Researcher: The target is a thiamine-binding protein domain-containing protein from Bacillota.

Target sequence: MTKINASIAVQVLPMTADKEDIIRIVDHVIAYIEASGVTYQVGAFESTLEGDYDKLMTVLKALPLVAAEITDIPVMLYTKINMVPNGEVLTIAQKTDKYL

Starting minibinder: SRQKELVAELKREAADGDNTLAELKRLLKRAAKAFSRVAEKHNDKEAKKALVMLSKASVAAKSESEKDKVKSALKTFLDAVEPLLDELEAAQ

Modelled complex:
Amino acid sequence: MTKINASIAVQVLPMTADKEDIIRIVDHVIAYIEASGVTYQVGAFESTLEGDYDKLMTVLKALPLVAAEITDIPVMLYTKINMVPNGEVLTIAQKTDKYL
Amino acid sequence: SRQKELVAELKREAADGDNTLAELKRLLKRAAKAFSRVAEKHNDKEAKKALVMLSKASVAAKSESEKDKVKSALKTFLDAVEPLLDELEAAQ
């Protein structure tokens, strides 16, 4: 059973005005998140990831490195971290399903 | 073409059995930076997937015992990109 003691928001922002480069880099990072196997949801500003805290930190640490492998453009990583030391966070579904 | 020569050079260098993990990661970065836009412009699913797997292998590899995974992922990516370069030259 997957422990869901953490939820994070992540936004990788390539520091360029070139929309083709933005899409290329952001899509590559999102594809990496998908390949990592964590539960995630892509939003208009950021992606939300949830699961085990240690697993999420491993993924988070990788995101700027993954971007840097395909570009020399500087990237900003914005993140918010929600963690419950002895319990579970509200899941993406619990937060969003009633609005679908 | 210059891009085809680079693919051949990178394949040859990557096949060298004496590469360290650090050397393979430098080759990987050269390949990814050179050909990420080719994969994107052609919207080629195989090349894009190979690039994601290459990034995954690169980030995960911490020791010399893991360099074969990086080498294999690099070869897969270069093999996926090379035909896209042929299509561009054939159109000219």
């Amino acid at each position: 059973m997957t422990k869901i003691n953490a939820s994070i928001a992540v936004q990788v922002l390539p520091m360029t005005a070139d929309k083709e480069d933005i899409i290329r880099i952001v899509d590559h990072v999102i594809a990496y998140i998908e390949a990592s196997g964590v539960t995630y949801q892509v939003g208009a500003f950021e992606s939300t990831l949830e699961g085990d805290y240690d697993k999420l930190m491993t993924v988070l640490k990788a995101l700027p490195l993954v971007a840097a492998e395909i570009t020399d453009i500087p990237v900003m990583l914005y993140t918010k971290i929600n963690m419950v030391p002895n319990g579970e966070v509200l899941t993406i579904a619990q937060k969003t399903d009633k609005y679908l | 073409s210059r891009q085809k020569e680079l693919v051949a050079e990178l394949k040859r260098e990557a096949a060298d059995g004496d590469n360290t993990l650090a050397e393979l990661k430098r080759l990987l970065k050269r390949a990814a930076k050179a050909f990420s836009r080719v994969a994107e412009k052609h919207n080629d699913k195989e090349a894009k997937k190979a690039l994601v797997m290459l990034s995954k292998a690169s980030v995960a590899a911490k020791s010399e015992s893991e360099k074969d995974k990086v080498k294999s992922a690099l070869k897969t990516f270069l093999d996926a990109v090379e035909p896209l370069l042929d299509e561009l030259e054939a159109a000219q």

Modeller: All structures and binding outcomes here are computed predictions, with no measurements behind them.

Researcher: With tyrosine in place of the binder's Arg37 and aspartate in place of its Lys56, is predicted binding stronger or weaker?

Modeller: Much weaker. On binder helix 2, Arg37 forms a salt bridge with target Asp21, whereas tyrosine hydrogen-bonds to target Asp21 and Arg24. On helix 3, Asp56 still rests against target Tyr32 but loses lysine's hydrogen bond to the backbone of target Ala35. Either loss could matter, and the starting design remains the parent.

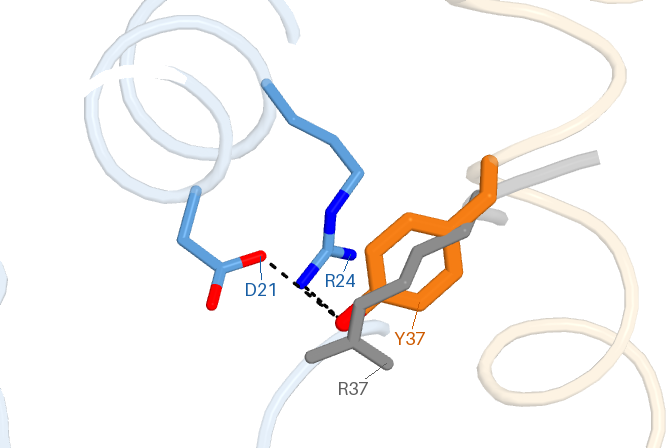
Tyrosine in place of binder Arg37, with the old side chain gray, the new one orange, and target Asp21 and Arg24 blue. In every panel, a dashed line is a polar contact in that particular model; a bond that most other predictions lack is treated as absent in the text.

Researcher: Should I expect arginine in place of the binder's Ala32 to boost binding?

Modeller: No, expect a steep decline. This helix 2 alanine only grazes target Glu69 and Ile70, and with arginine no reliable bound arrangement emerges. There is probably too little room for a long side chain, however attractive the nearby negative charge.

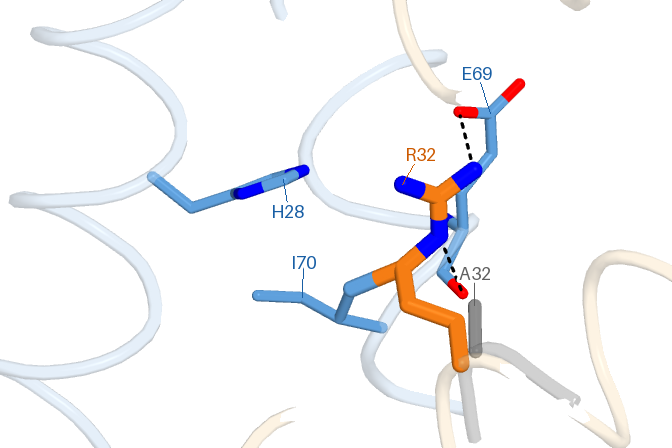
Arginine in place of binder Ala32, with target His28, Glu69 and Ile70.

Researcher: Evaluate the effect on affinity of threonine in place of the binder's Ser36.

Modeller: Predicted affinity falls sharply. Ser36, on helix 2, hydrogen-bonds to target Arg24 and lies against target Ile70. Threonine keeps the hydroxyl, yet the candidate cannot be placed with confidence, which suggests that its extra methyl group crowds a tight spot.

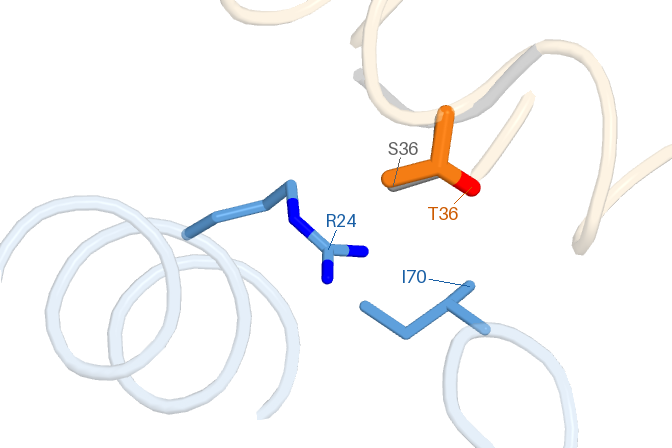
Threonine in place of binder Ser36, overlaid on the parent's pose, with target Arg24 and Ile70.

Researcher: Which word fits predicted binding with glutamate in place of the binder's Ser58, stronger or weaker?

Modeller: Weaker, by a wide margin. Ser58, on helix 3, hydrogen-bonds to target Glu69. Glutamate would replace that donor with a negative charge facing another. Repulsion is a plausible cause, though there is no dependable structure to inspect.

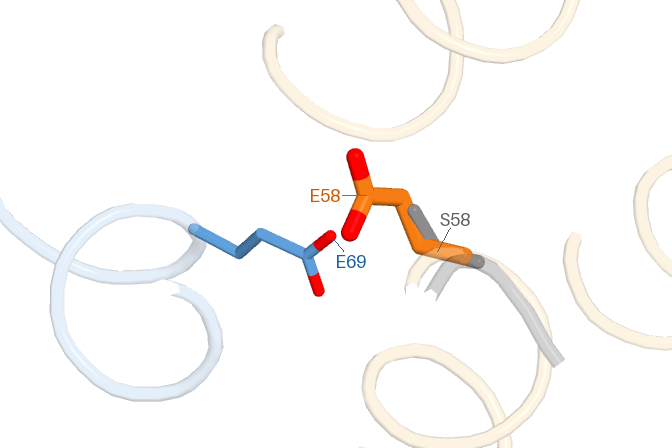
Glutamate in place of binder Ser58, overlaid on the parent's pose, with target Glu69.

Researcher: Is tyrosine in place of the binder's Glu40 likely to boost binding?

Modeller: Yes, a boost is predicted. Glu40, on helix 2, touches target Arg24 but sits near the like charge of target Asp27. Tyrosine lies against target Arg24, Asp27 and His28 and hydrogen-bonds to that histidine's backbone. It probably helps by removing repulsion and covering more surface. This candidate becomes the parent.

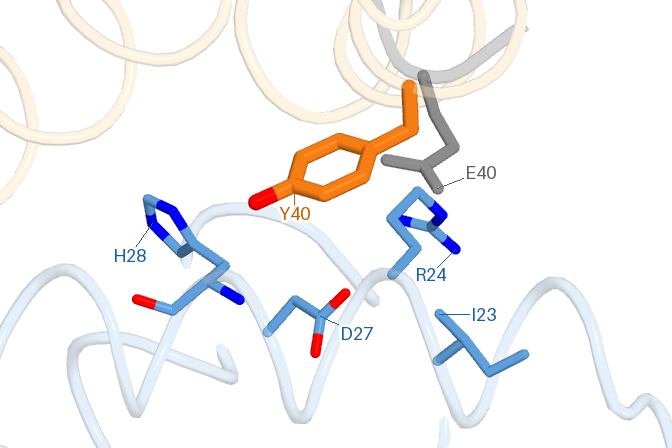
Tyrosine in place of binder Glu40, with target Ile23, Arg24, Asp27 and His28.

Researcher: How does affinity respond to threonine in place of both Lys33 and Ser36 in the binder?

Modeller: Computed affinity drops greatly, and the bound arrangement is uncertain. In the parent, Lys33 reaches from helix 2 across target Glu69 and Ile70 to form a salt bridge with target Asp72. Threonine cannot supply that charge, but Thr36 is already damaging alone, so the cost at position 33 is unknown.

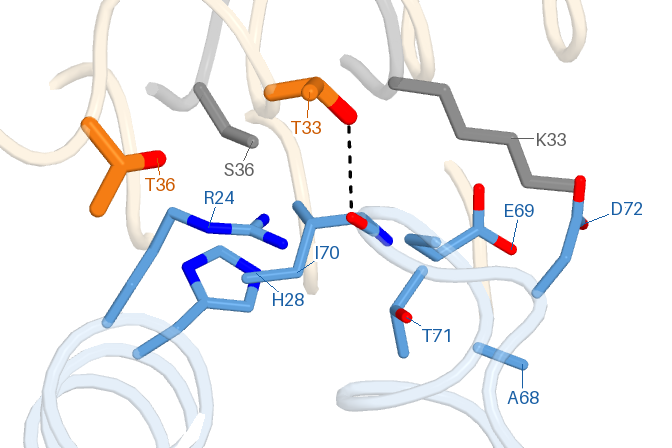
Threonine in place of binder Lys33 and Ser36, with target residues including Arg24, Glu69, Ile70 and Asp72.

Researcher: Take phenylalanine in place of the binder's Lys29 and isoleucine in place of its Tyr40: stronger or weaker?

Modeller: Predicted binding is far weaker, with no trustworthy pose. Lys29, on helix 2, contacts target Glu69, an unpromising neighbour for phenylalanine. Isoleucine lacks tyrosine's reach and the hydroxyl for bonding to the backbone of target His28. Either edit, or both, could be responsible.

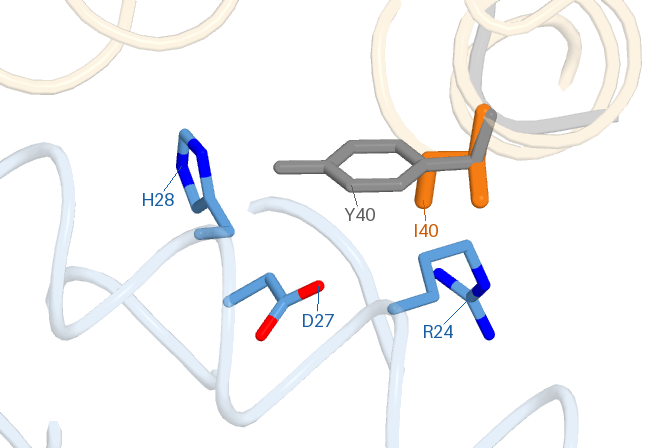
Isoleucine in place of binder Tyr40, overlaid on the parent's pose, with target Arg24, Asp27 and His28.

Researcher: Should I expect a boost from aspartate in place of the binder's Ala32 with isoleucine in place of its Ser55?

Modeller: No, expect a large decline. Asp32 gains a salt bridge to target Arg24 and a hydrogen bond to target His28, but Ile55, on helix 3, gives up serine's hydrogen bonds to target His28 and Glu69. The binder shifts, and its Lys33 stops packing against target Ile70 and Asp72. The larger side chains may disturb the fit more than the new contacts repay.

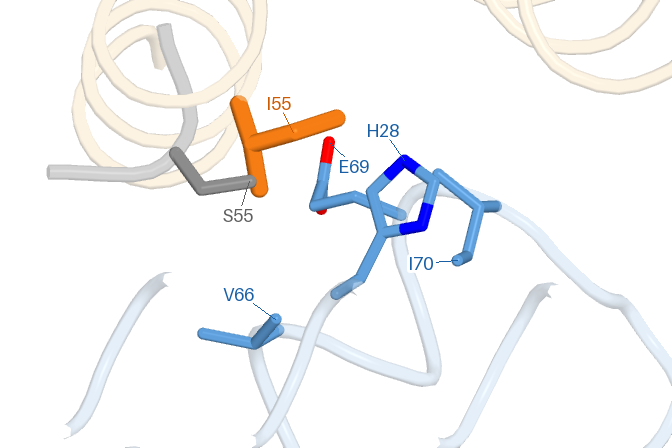
Isoleucine in place of binder Ser55, with target His28, Val66, Glu69 and Ile70.

Researcher: Evaluate glutamate in place of the binder's Ala60.

Modeller: Predicted affinity increases, making this the parent. Ala60, on helix 3, has no consistent target contact, and glutamate only brushes target Tyr32. Elsewhere, binder Lys56 gains packing with target Ala35 and binder Val59 with target Leu65, while some contacts disappear, including binder Ser55 against target Val66. These exchanges don't clearly explain the gain.

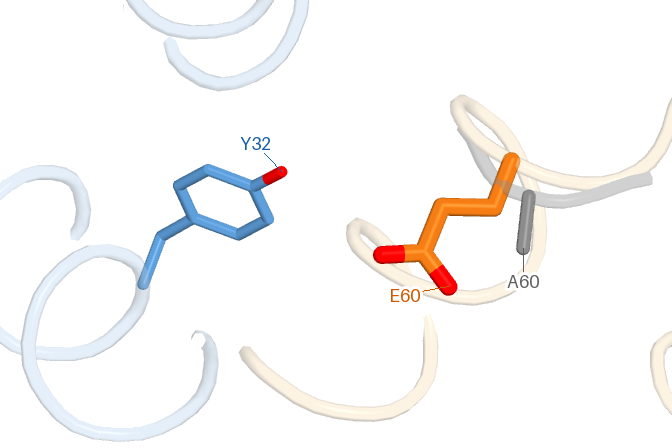
Glutamate in place of binder Ala60, with target Tyr32.

Researcher: Is modelled binding stronger or weaker with threonine in place of the binder's Leu51?

Modeller: Weaker. Leu51, on helix 3, spans target His28 and Ile70, while the shorter, more polar threonine reaches only the histidine. Binder Tyr40 also loses its contact with target Asp27 and its hydrogen bond to the target backbone. Leucine's hydrophobic bulk seems to support this whole patch.

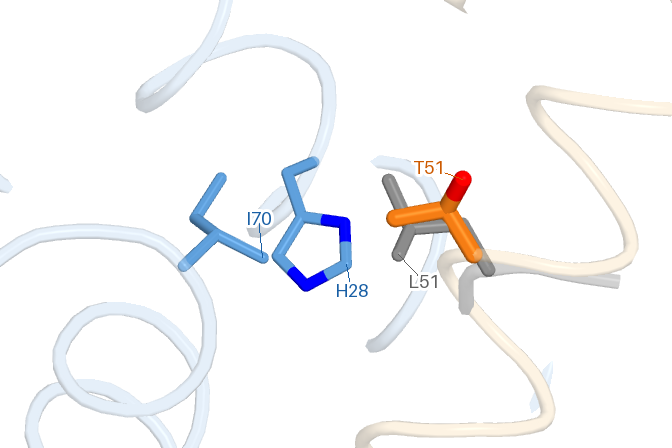
Threonine in place of binder Leu51, with target His28 and Ile70.

Researcher: Would you expect a boost from alanine in place of the binder's Leu28 and serine in place of its Ala32?

Modeller: Yes, a boost is predicted, and both edits pass into the parent. Position 28, on helix 2, hardly meets target Glu69 before or after. Ser32 settles against target Ile70, which alanine only skims, and binder Glu60 gains a hydrogen bond to target Tyr32. Serine may fill a small gap, but neither edit can take the credit alone.

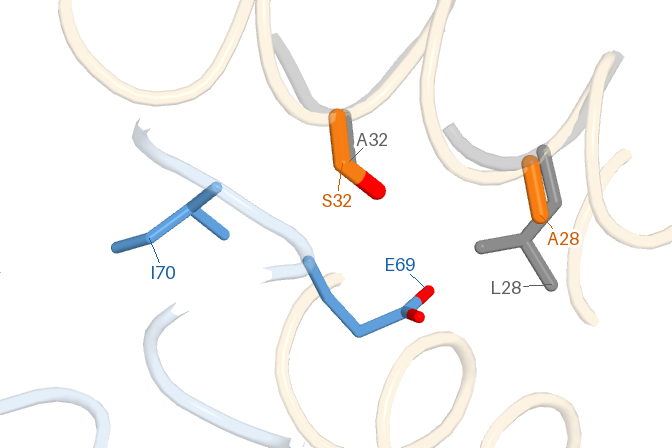
Alanine in place of binder Leu28 and serine in place of binder Ala32, with target Glu69 and Ile70.

Researcher: What does tyrosine in place of the binder's Ser58 do to affinity?

Modeller: Computed affinity decreases. Tyrosine leans on target Glu69 without serine's hydrogen bond. Binder Ser55 picks up a bond to that glutamate, but binder Ser32 loses contact with target Ile70. The ring probably holds its hydroxyl too far out to do serine's job.

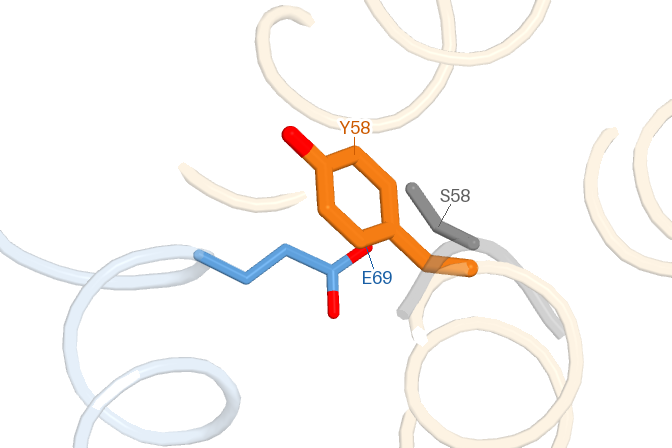
Tyrosine in place of binder Ser58, with target Glu69.

Researcher: Pick the word for binding with methionine in place of the binder's Glu60: stronger or weaker?

Modeller: Neither; it is predicted to be about equal, so the parent stays. The hydrogen bond to target Tyr32 gives way to a glancing contact, while binder Lys56 trades packing against target Ala35 for a hydrogen bond to its backbone. The bond to the tyrosine appears dispensable.

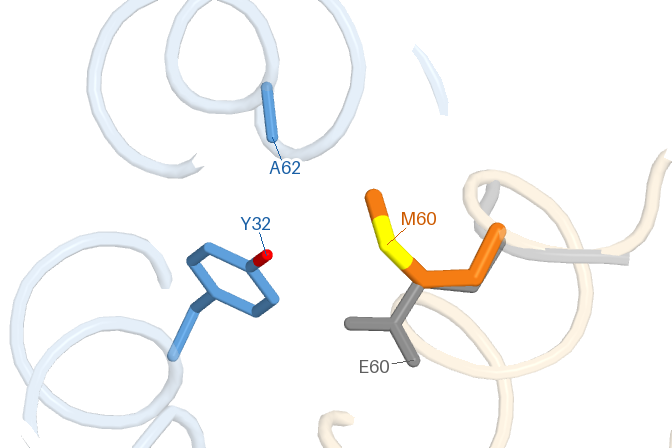
Methionine in place of binder Glu60, with target Tyr32 and Ala62.

Researcher: Should I expect leucine in place of the binder's Glu60 to boost binding?

Modeller: No, expect little change. Like methionine, leucine just grazes target Tyr32, and binder Lys56 makes the same trade. Glu60 stays, though its advantage over alanine may owe more to size than to charge.

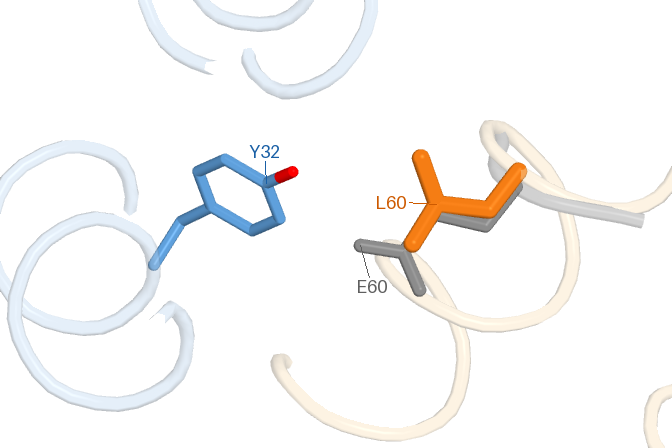
Leucine in place of binder Glu60, with target Tyr32.

Researcher: Evaluate arginine in place of the binder's Ser55.

Modeller: Predicted affinity falls steeply. Ser55 hydrogen-bonds to target His28 and sits against target Glu69, between two target helices. The arginine candidate has no convincing bound structure, probably because so large a side chain cannot fit there.

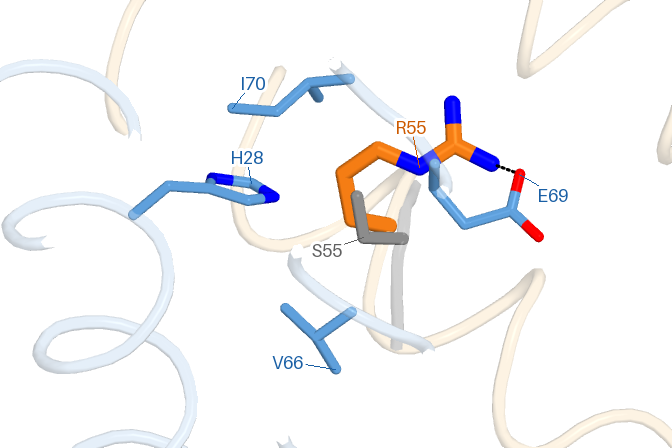
Arginine in place of binder Ser55, with target His28, Val66, Glu69 and Ile70.

Researcher: With lysine in place of the binder's Ser72 and leucine in place of its Lys75, is binding stronger or weaker?

Modeller: Neither; the predictions are about level. Both positions lie on helix 4 and have no lasting contact with the target before or after, which likely explains the indifference. Neither edit is kept.

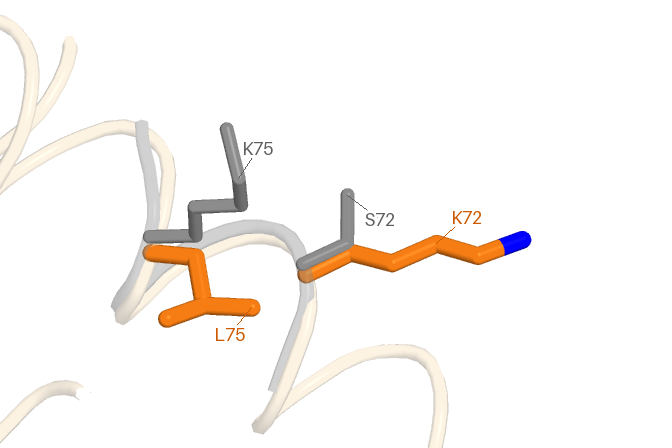
Lysine in place of binder Ser72 and leucine in place of binder Lys75, with no target residue near enough to draw.

Researcher: Is a boost likely from glutamine in place of the binder's Lys33?

Modeller: No, expect about the same binding. Glutamine replaces the salt bridge to target Asp72 with a hydrogen bond and also bonds to the backbone of target Ala68. Binder Lys29 takes over the salt bridge, which may compensate. The parent keeps Lys33.

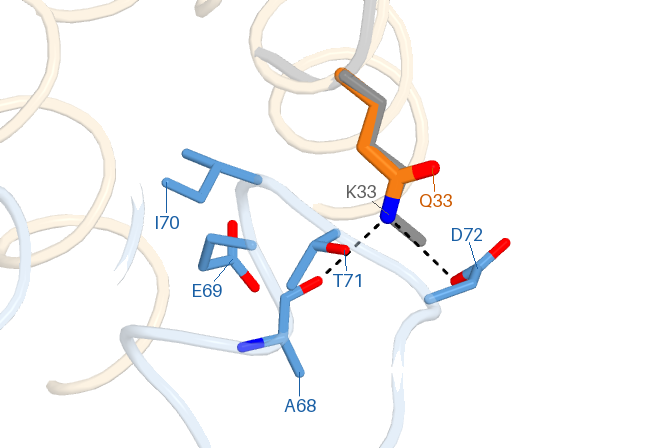
Glutamine in place of binder Lys33, with target Ala68, Glu69, Ile70, Thr71 and Asp72.

Researcher: How does asparagine in place of the binder's Ser58 affect affinity?

Modeller: No discernible effect is predicted, and Ser58 stays. Asparagine preserves the hydrogen bond to target Glu69, although binder Ser32 loses its contact with target Ile70 and binder Glu60 its bond to target Tyr32. Set beside glutamate and tyrosine, this suggests that the position suits a compact, neutral donor.

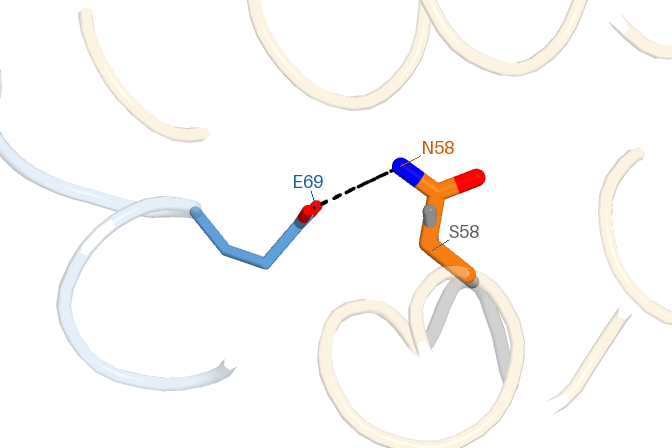
Asparagine in place of binder Ser58, with target Glu69.

Researcher: Which candidate comes out best overall?

Modeller: The one with alanine in place of Leu28, serine in place of Ala32, tyrosine in place of Glu40 and glutamate in place of Ala60. Its predicted binding is far better than the starting design's, and its interface is modelled with confidence.

Its sequence: SRQKELVAELKREAADGDNTLAELKRLAKRASKAFSRVAYKHNDKEAKKALVMLSKASVEAKSESEKDKVKSALKTFLDAVEPLLDELEAAQ

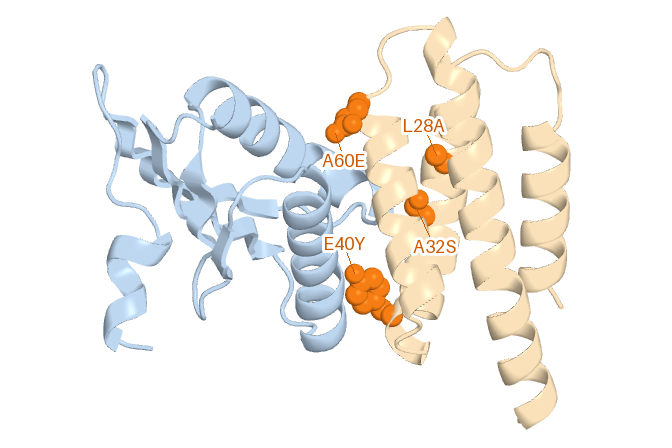
The whole final complex, with the target pale blue, the binder pale orange and the side chains that differ from the start as orange spheres.

Researcher: What does this target want from a binder?

Modeller: The predictions favor binder helices 2 and 3 lying close against the target, with small side chains at the centre. That means serine or alanine at 32 beside target Ile70, Ser36 bonding to target Arg24, Ser55 bonding to target His28, and serine or asparagine at 58 bonding to target Glu69.

Around that centre, they favor hydrophobic Leu51 across target His28 and Ile70, neutral, aromatic Tyr40 beside target Asp27, and lysine or glutamine at 33 for target Asp72. Binder Arg37 and Lys56 seem worth keeping, though their contributions are not separated. Position 60 accepts glutamate, methionine or leucine.

They disfavor arginine at binder positions 32 and 55, even threonine's extra methyl at 36, a short polar residue at 51, tyrosine at 58, and acidic side chains facing target Asp27 or Glu69.